Side-chain replacements in a minibinder against anthranilate 1,2-dioxygenase

The target is a protein chain of anthranilate 1,2-dioxygenase from Photorhabdus. Its site combines a largely hydrophobic loop and strand, a helix bearing charged and nonpolar side chains, and a polar edge.

Target sequence: MNRTPEFRELTLDVQWLYTLYNEFLDEGNIEQWPNFFVKDSHYRITSRENFDQNFPLSFVLCDGQKMIKDRAIALQKTVMYRRRSQCRIVSGVRLISIDDVNVYGIKACSSFAIYESLYGESSKLLVCGRSHDVIVQDDDILKFKDRVCIIDTNVIPDSMVFPI

Starting minibinder, 84 residues: MAKYVAKVYSEEGEKEYRFKTKREAYSLIADTAKEKGWFIVGSPEMIDKPLKWILVPRADFGEYLLTKTSKQEPIIFEVEELDN

Predicted structure:
């Protein structure tokens, strides 16, 4: 299975989804962020502890694309105290299961690290962790139906969490 | 026997709920957020402090991020483990 041309092409398509997603976020195109999700989607950021214990509460929880859109609008209007750049590195993309991509989707995992460079300061690690995603095909385009970002820390930045 | 207390602060006043498990306390918060369709703004448990979870209306979220104020009063949950 893992060596078929079809599996390899699907893996490349999933990797491309992550590439575009991260590029848009790194470039500050937050208004386009919701377009990576289907209407009946879920997005959350939680800690390793909360995830492992299956706790229902997360640091960020968006239930449906409409909540993702509302969050994007709010973040777009937020004036950051200091200028900054972010660099999202994603690797280790793994397809865990492949079902009907129009219905049940592809279960995928990735590893991520986000570096942040405040104007005038050296680059620093902001967060790192794993994602557990369900990806579906919507009008021949891969989109997230479920995205769970599991960060390795339980210390939340002050008042804002950029999308992962 | 209850091991966790959730204190809830809203424009309706203060309420207190007791639970056997942390999961039950977190379910109260998550269910409230889902029912109202509000955003969660909270921090995980810190050493020596109760967890504080703030629910903010979606329409007020941007203003809340900028100023810590909102037109509709947020709901605040504090979860604390009881000493036993």
């Amino acid at each position: 299975m893992n060596r078929t041309p079809e599996f390899r092409e699907l893996t490349l398509d999933v990797q491309w989804l992550y590439t575009l997603y991260n590029e848009f976020l790194d470039e500050g195109n937050i208004e386009q962020w919701p377009n990576f999700f289907v209407k009946d989607s879920h997005y959350r950021i939680t800690s390793r502890e909360n995830f492992d214990q299956n706790f229902p509460l997360s640091f960020v929880l968006c239930d449906g694309q409409k909540m993702i859109k509302d969050r994007a609008i709010a973040l777009q209007k937020t004036v950051m105290y200091r200028r900054r750049s972010q660099c999202r590195i994603v690797s280790g993309v793994r397809l865990i299961s492949i079902d009907d991509v129009n219905v049940y989707g592809i279960k995928a995992c990735s590893s991520f690290a986000i570096y942040e460079s405040l104007y005038g300061e050296s680059s620093k690690l902001l967060v790192c962790g794993r994602s557990h995603d369900v990806i579906v095909q919507d009008d021949d385009i891969l989109k997230f139906k479920d995205r769970v970002c599991i960060i390795d820390t339980n210390v939340i930045p002050d008042s804002m969490v950029f999308p992962i | 026997m209850a091991k966790y207390v959730a204190k809830v602060y809203s424009e309706e006043g203060e309420k207190e709920y007791r639970f056997k498990t942390k999961r039950e306390a977190y379910s109260l918060i998550a269910d409230t957020a889902k029912e109202k369709g509000w955003f969660i703004v909270g921090s995980p448990e810190m050493i020596d402090k109760p967890l504080k979870w703030i629910l903010v209306p979606r329409a007020d979220f941007g203003e809340y991020l900028l100023t810590k104020t909102s037109k509709q009063e947020p709901i605040i949950f504090e979860v604390e483990e009881l000493d036993n």

All structures and outcomes here are computed predictions, with no experimental test behind them. Each variant is made from the running best and compared with it, and its replacements are carried forward only where stated.

The first variant is p.Glu45Asn, at a binder loop glutamate that grazes target Asn154. Predicted binding is improved, and the replacement is kept. Asn45 lightly touches target Asn154, Val155 and Ile156, while binder Met46 gains packing against target Phe59 and a backbone hydrogen bond with target Asn154. The shorter, neutral side chain may let the loop settle closer.

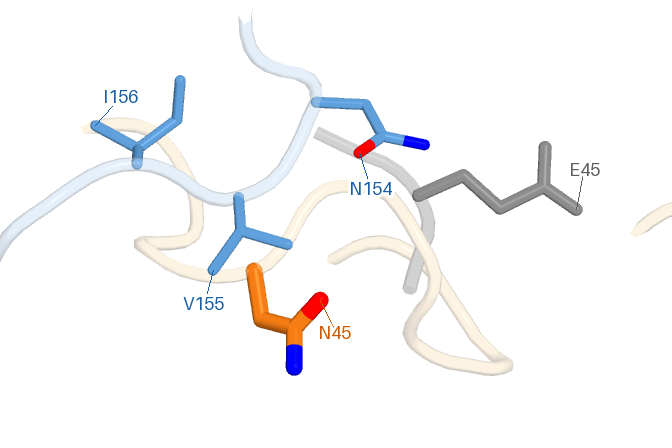
The p.Glu45Asn replacement, with the old side chain in gray overlaid on the new pose, the new one in orange, and target Asn154, Val155 and Ile156 in blue. Dashes in these pictures mark polar contacts in a single prediction; the text counts only contacts that most of the models share.

In p.Gly42Asp/p.Phe61Leu/p.Gly62Lys, the original phenylalanine rests on target Arg71 and Ala74; Gly42 brushes target Phe59, and Gly62 target Ala74 and Thr78. Predicted binding is greatly reduced. Lys62 reaches target Ala74 and Lys77, but Leu61 only grazes target Asp70 and Asp42 has no stable partner. Losing the aromatic ring is one plausible cause among the three changes.

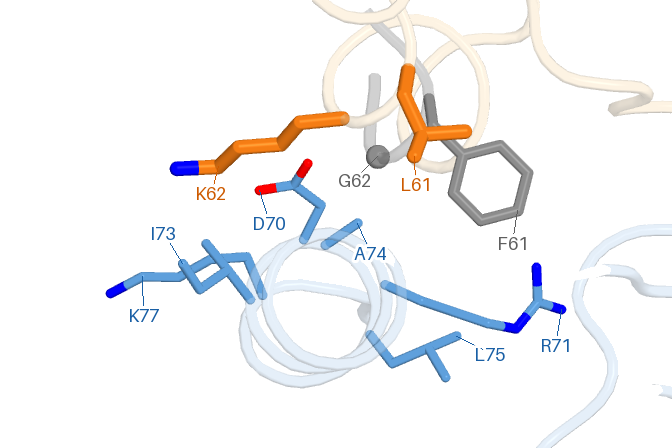
The p.Phe61Leu/p.Gly62Lys replacements beside target Asp70, Arg71, Ala74 and Lys77.

The variant p.Gly62Ala adds a methyl group to that same glycine in the binder's second helix. This leaves predicted binding essentially unchanged. Alanine lies against target Ala74 and Lys77, apparently fitting without adding much.

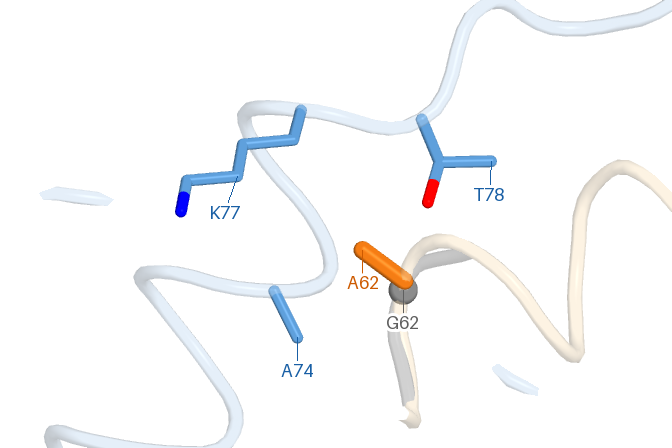
The p.Gly62Ala replacement with target Ala74, Lys77 and Thr78.

Next, p.Pro50Lys replaces a proline in the binder's fourth strand that has no lasting target contact. Predicted binding is reduced. Lysine finds no partner either, and binder Met46 loses its packing with target Phe59 and its hydrogen bond to target Asn154. The effect seems indirect and may depend on how the preceding loop sits.

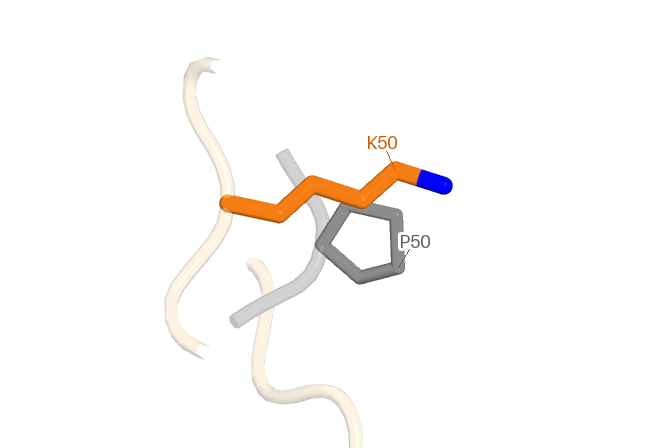
The p.Pro50Lys replacement, with no target residue near enough to show.

In the binder's first helix, p.Tyr26Leu replaces a ring lying across target Phe55, Pro56 and Leu57. The result is reduced predicted binding. Leucine meets the same residues, but probably covers this hydrophobic patch less fully than the broad tyrosine ring.

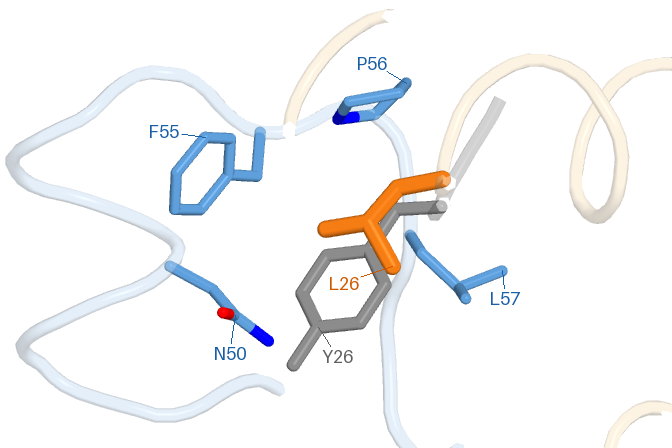
The p.Tyr26Leu replacement against target Phe55, Pro56 and Leu57.

With p.Arg58Pro/p.Gly62Ala, the alanine returns alongside a change to the arginine that leans on target Met67 and forms a salt bridge with target Asp70. Predicted binding is sharply reduced. Pro58 merely skims target Ala74, while Ala62 meets target Lys77 and Thr78. Since the alanine alone is tolerated, proline is the likely cause in this combination, removing the charge pair with little in return.

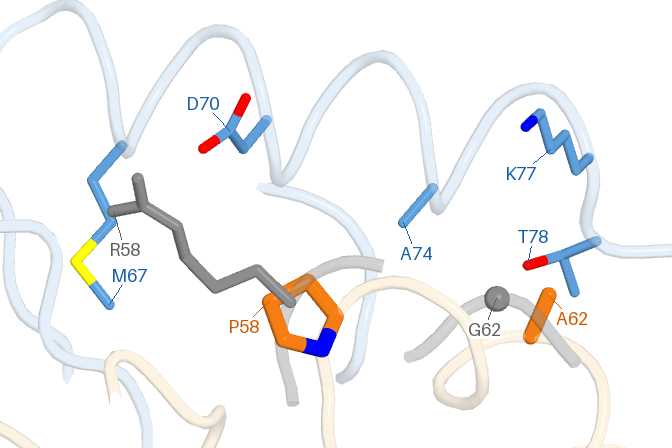
The p.Arg58Pro/p.Gly62Ala replacements near target Met67, Asp70, Ala74, Lys77 and Thr78.

The variant p.Met46Phe/p.Arg58Pro/p.Asn84Gln changes that arginine, the methionine touching target Phe59 and Asn154, and the binder's noncontacting last residue. Here predicted binding is about unchanged. Phe46 lies against target Glu49 and Asn50, Pro58 meets target Asp70, and Gln84 stays free. Binder Lys34 gains target Leu61 and Asp63, and binder Phe61 gains target Leu75. This new packing may offset the missing salt bridge.

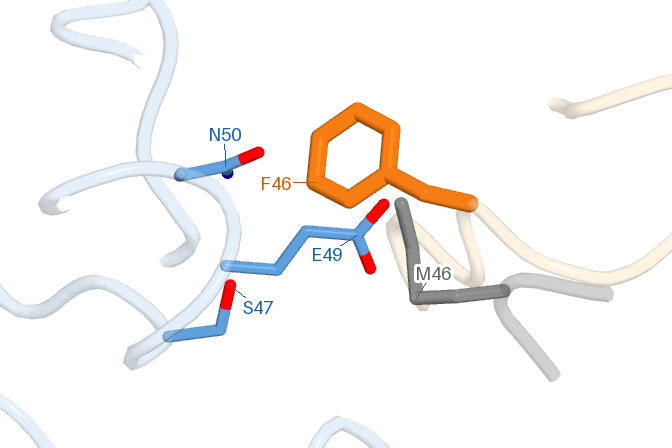
The p.Met46Phe replacement near target Ser47, Glu49 and Asn50, with the old binder overlaid on the new pose.

Back in the first helix, p.Ala30Glu replaces an alanine resting on target Pro56. Predicted binding stays much the same. Glutamate contacts target Pro56 and Leu57 and hydrogen-bonds to the latter's backbone. The cost of drawing a charge out of water may cancel that gain.

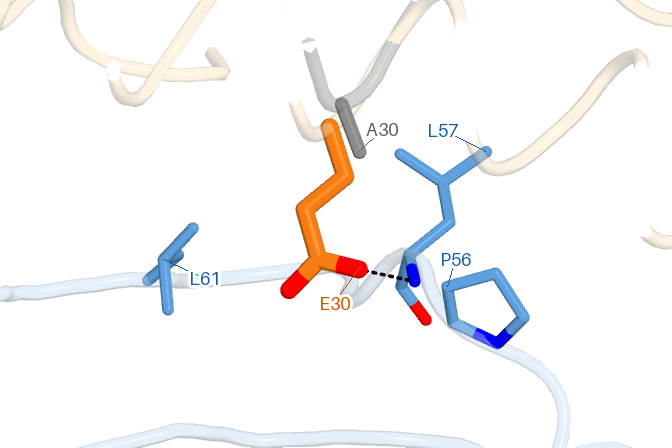
The p.Ala30Glu replacement with target Pro56, Leu57 and Leu61.

The variant p.Gly62Ile places a branched side chain where glycine brushes target Ala74 and Thr78. Predicted binding is greatly reduced. Isoleucine presses on target Ala74, Leu75 and Thr78, while binder Phe39 loses contact with target Asp70. Given that alanine fits, the extra bulk probably disturbs how the helices meet.

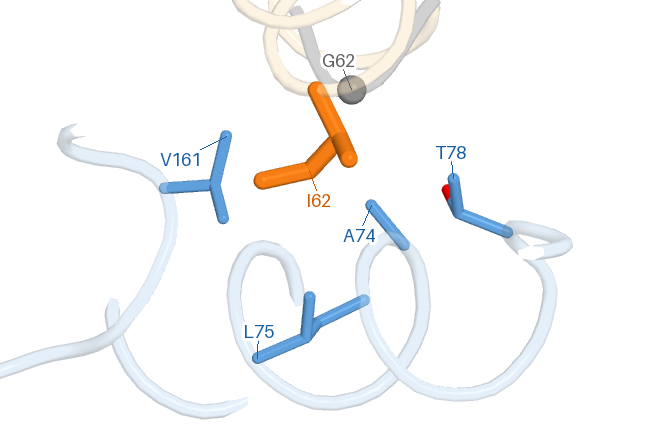
The p.Gly62Ile replacement near target Ala74, Leu75 and Thr78, with the old binder overlaid on the new pose.

In p.Thr21Ser/p.Asp48Gly/p.Trp53Val, two loop residues without stable target contacts change along with a strand tryptophan lying on target Leu57 and Phe59. Predicted binding is improved, making this the running best. Ser21 and Gly48 remain free, and Val53 only grazes target Leu57. Binder Pro44 gains a backbone hydrogen bond to target Asn50 and packing with target Leu57 and Ser58, as binder Met46 releases target Phe59 and Asn154. A smaller strand residue and a flexible glycine may together let the loop reseat.

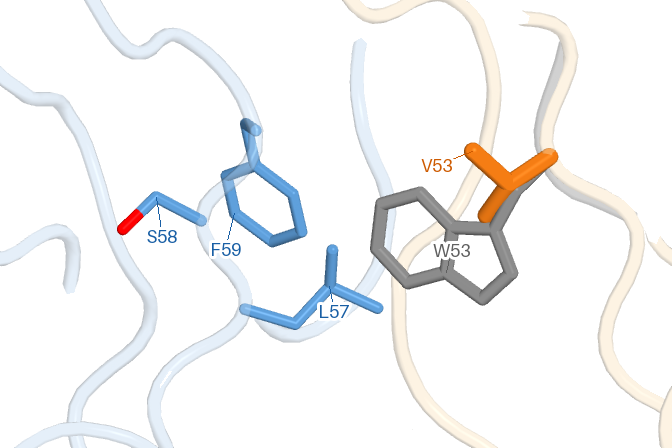
The p.Trp53Val replacement beside target Leu57, Ser58 and Phe59.

The pair p.Val41Ile/p.Pro50Lys alters two strand residues, neither in steady contact with the target. The outcome is improved predicted binding, and both are carried forward. Neither new side chain engages the target, but binder Ser43 gains a hydrogen bond to the backbone of target Asn154, and binder Asn45 bonds to target Ser47 and Glu49. Binder Ile47 loses packing with target Glu49 and Asn154. Lys50 is unfavorable alone in the earlier design, so the difference may lie in Ile41 or the reseated loop.

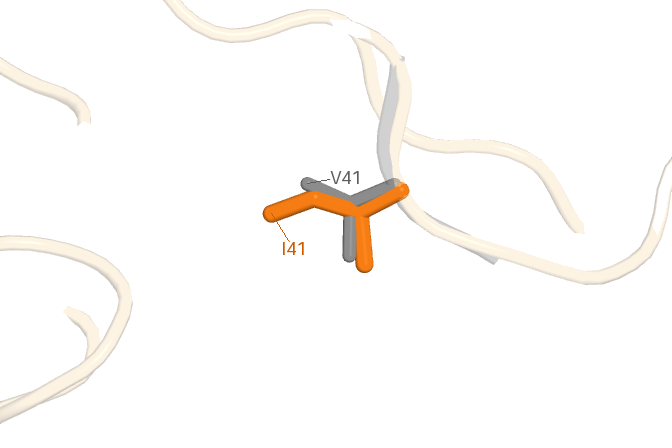
The p.Val41Ile replacement, with no target residue close enough to draw.

The variant p.Arg23His/p.Arg58Gln/p.Phe61Arg spans both binder helices. Arg23 touches target Phe55 and hydrogen-bonds to the backbone of target Gln53 and Asn54, Arg58 pairs with target Asp70, and Phe61 covers target Arg71 and Ala74. Predicted binding is strongly reduced. His23 meets target Phe55 and Pro56, Gln58 bonds to the backbone of target Asp70, and Arg61 touches target Val161 while sitting near target Arg71. Repulsion between these arginines likely compounds the loss of the ring and salt bridge.

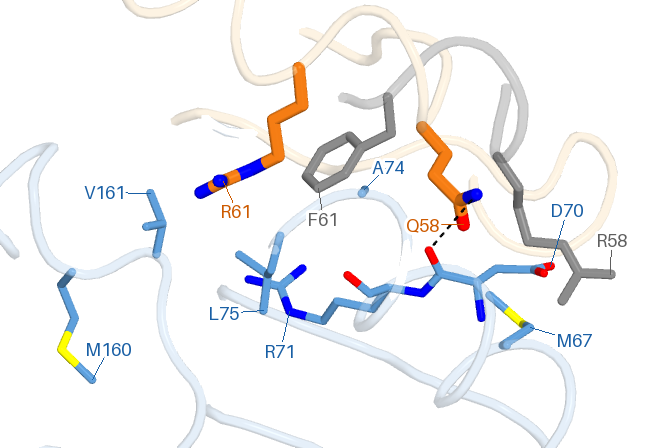
The p.Arg58Gln/p.Phe61Arg replacements with target Asp70, Arg71, Ala74 and Val161.

With p.Ile40Tyr/p.Gly42Glu/p.Ile47Met, three light contacts change: Ile40 with target Ser58, Phe59 and Leu61, Gly42 with target Phe59, and Ile47 with target Asn154 and Val155. Predicted binding is reduced. All three new side chains pack more closely, and Glu42 forms a salt bridge with target Arg71. However, binder Ser43 and Pro44 lose their hydrogen bonds to the target, suggesting that the added bulk displaces the loop.

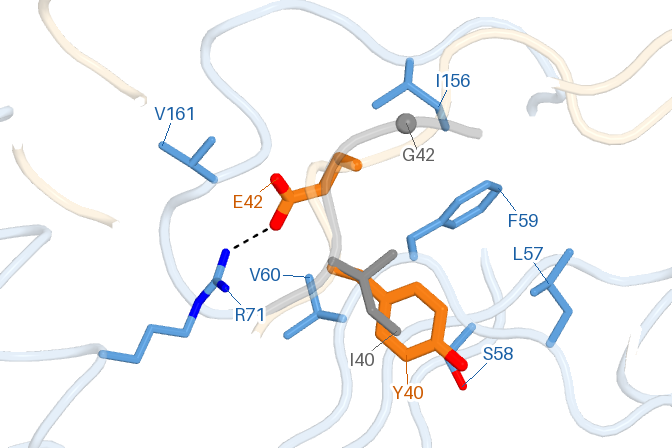
The p.Ile40Tyr/p.Gly42Glu replacements among target Ser58, Phe59, Val60 and Arg71.

In p.Leu51Tyr/p.Leu65Phe/p.Leu66Met, the first leucine skims target Leu57 and the other two rest on target Thr78. A large reduction in predicted binding follows. Tyr51 has no stable contact, while Phe65 and Met66 keep target Thr78 and add target Val161 and Val79, respectively. Binder Pro44 and Asn45 lose hydrogen bonds to target Asn50 and Glu49, so the new side chains may shift the binder at the loop's expense.

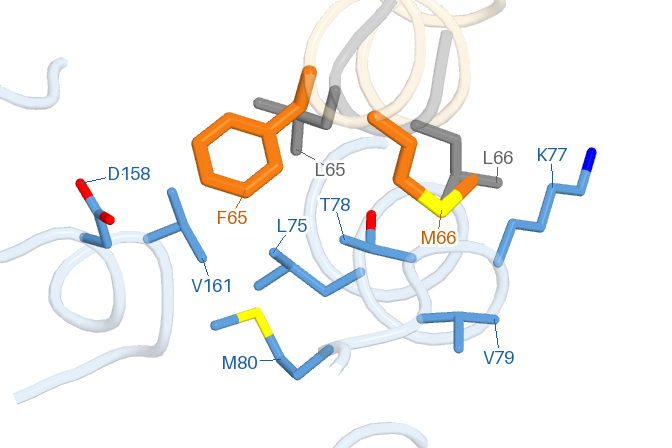
The p.Leu65Phe/p.Leu66Met replacements near target Thr78, Val79 and Val161.

The single replacement p.Arg23Val removes the arginine that touches target Phe55 and bonds to the backbone of target Gln53 and Asn54. Predicted binding is effectively unchanged. Valine keeps only the packing against target Phe55, suggesting that those hydrogen bonds add little net benefit.

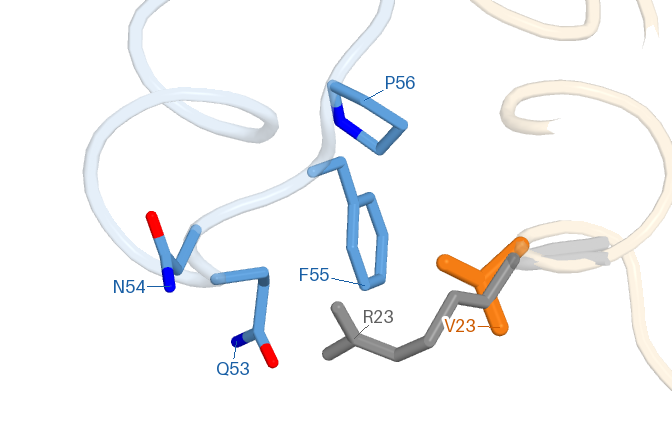
The p.Arg23Val replacement beside target Gln53, Asn54 and Phe55.

The variant p.Lys22Leu/p.Phe39Trp/p.Leu51Val replaces a lysine that pairs with target Glu49 and touches target Phe55, a ring seated on target Met67, Asp70 and Arg71, and the leucine skimming target Leu57. Predicted binding is greatly reduced. Leu22 retains target Phe55 without the salt bridge, Trp39 keeps the same partners, and Val51 has none. Binder Ser43 and Asn45 also lose hydrogen bonds. The missing charge, the larger ring or the change at position 51 could each contribute.

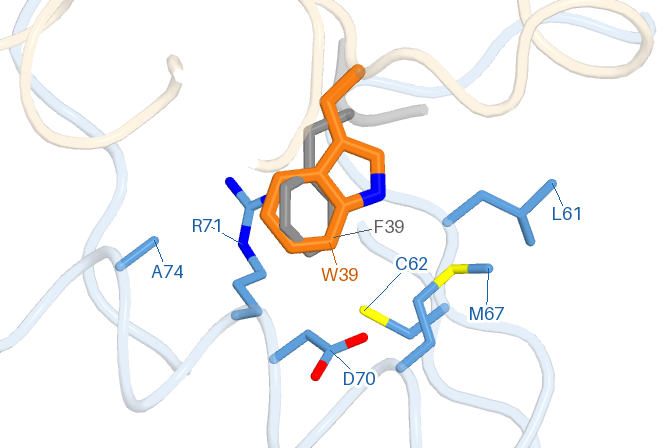
The p.Phe39Trp replacement against target Met67, Asp70 and Arg71.

The best design overall carries p.Thr21Ser/p.Val41Ile/p.Glu45Asn/p.Asp48Gly/p.Pro50Lys/p.Trp53Val. Its predicted binding is greatly improved over the start, and its interface is modelled with confidence.

Final sequence: MAKYVAKVYSEEGEKEYRFKSKREAYSLIADTAKEKGWFIIGSPNMIGKKLKVILVPRADFGEYLLTKTSKQEPIIFEVEELDN

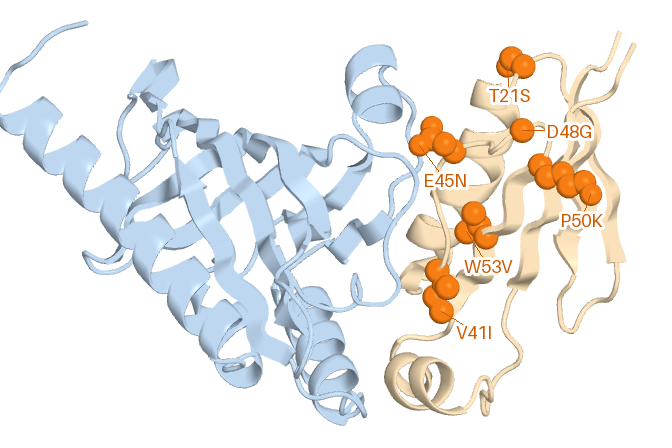
The final complex, with the target in pale blue, the binder in pale orange and side chains that differ from the start as orange spheres.

The predictions favor a binder that covers target Phe55, Pro56 and Leu57 with an aromatic Tyr26, supported by binder Ile29; binder positions 23 and 30 allow some variation. Against the target helix, they favor keeping binder Phe39 and Phe61, glycine or alanine at 62, and leucines at 65 and 66. Binder Lys22 and Arg58 complement target Glu49 and Asp70, although one repacked variant does without both salt bridges. Several of these preferences rest on combined replacements.

At the polar edge, the models favor binder Ser43, Pro44 and a neutral Asn45 hydrogen-bonding to target Ser47, Glu49, Asn50 and Asn154, an arrangement apparently helped by residues outside the interface. They argue against bulk at binder position 62 and, less certainly, against an acidic residue at 42, a positive charge beside target Arg71, and extra packing that costs the binder loop its hydrogen bonds.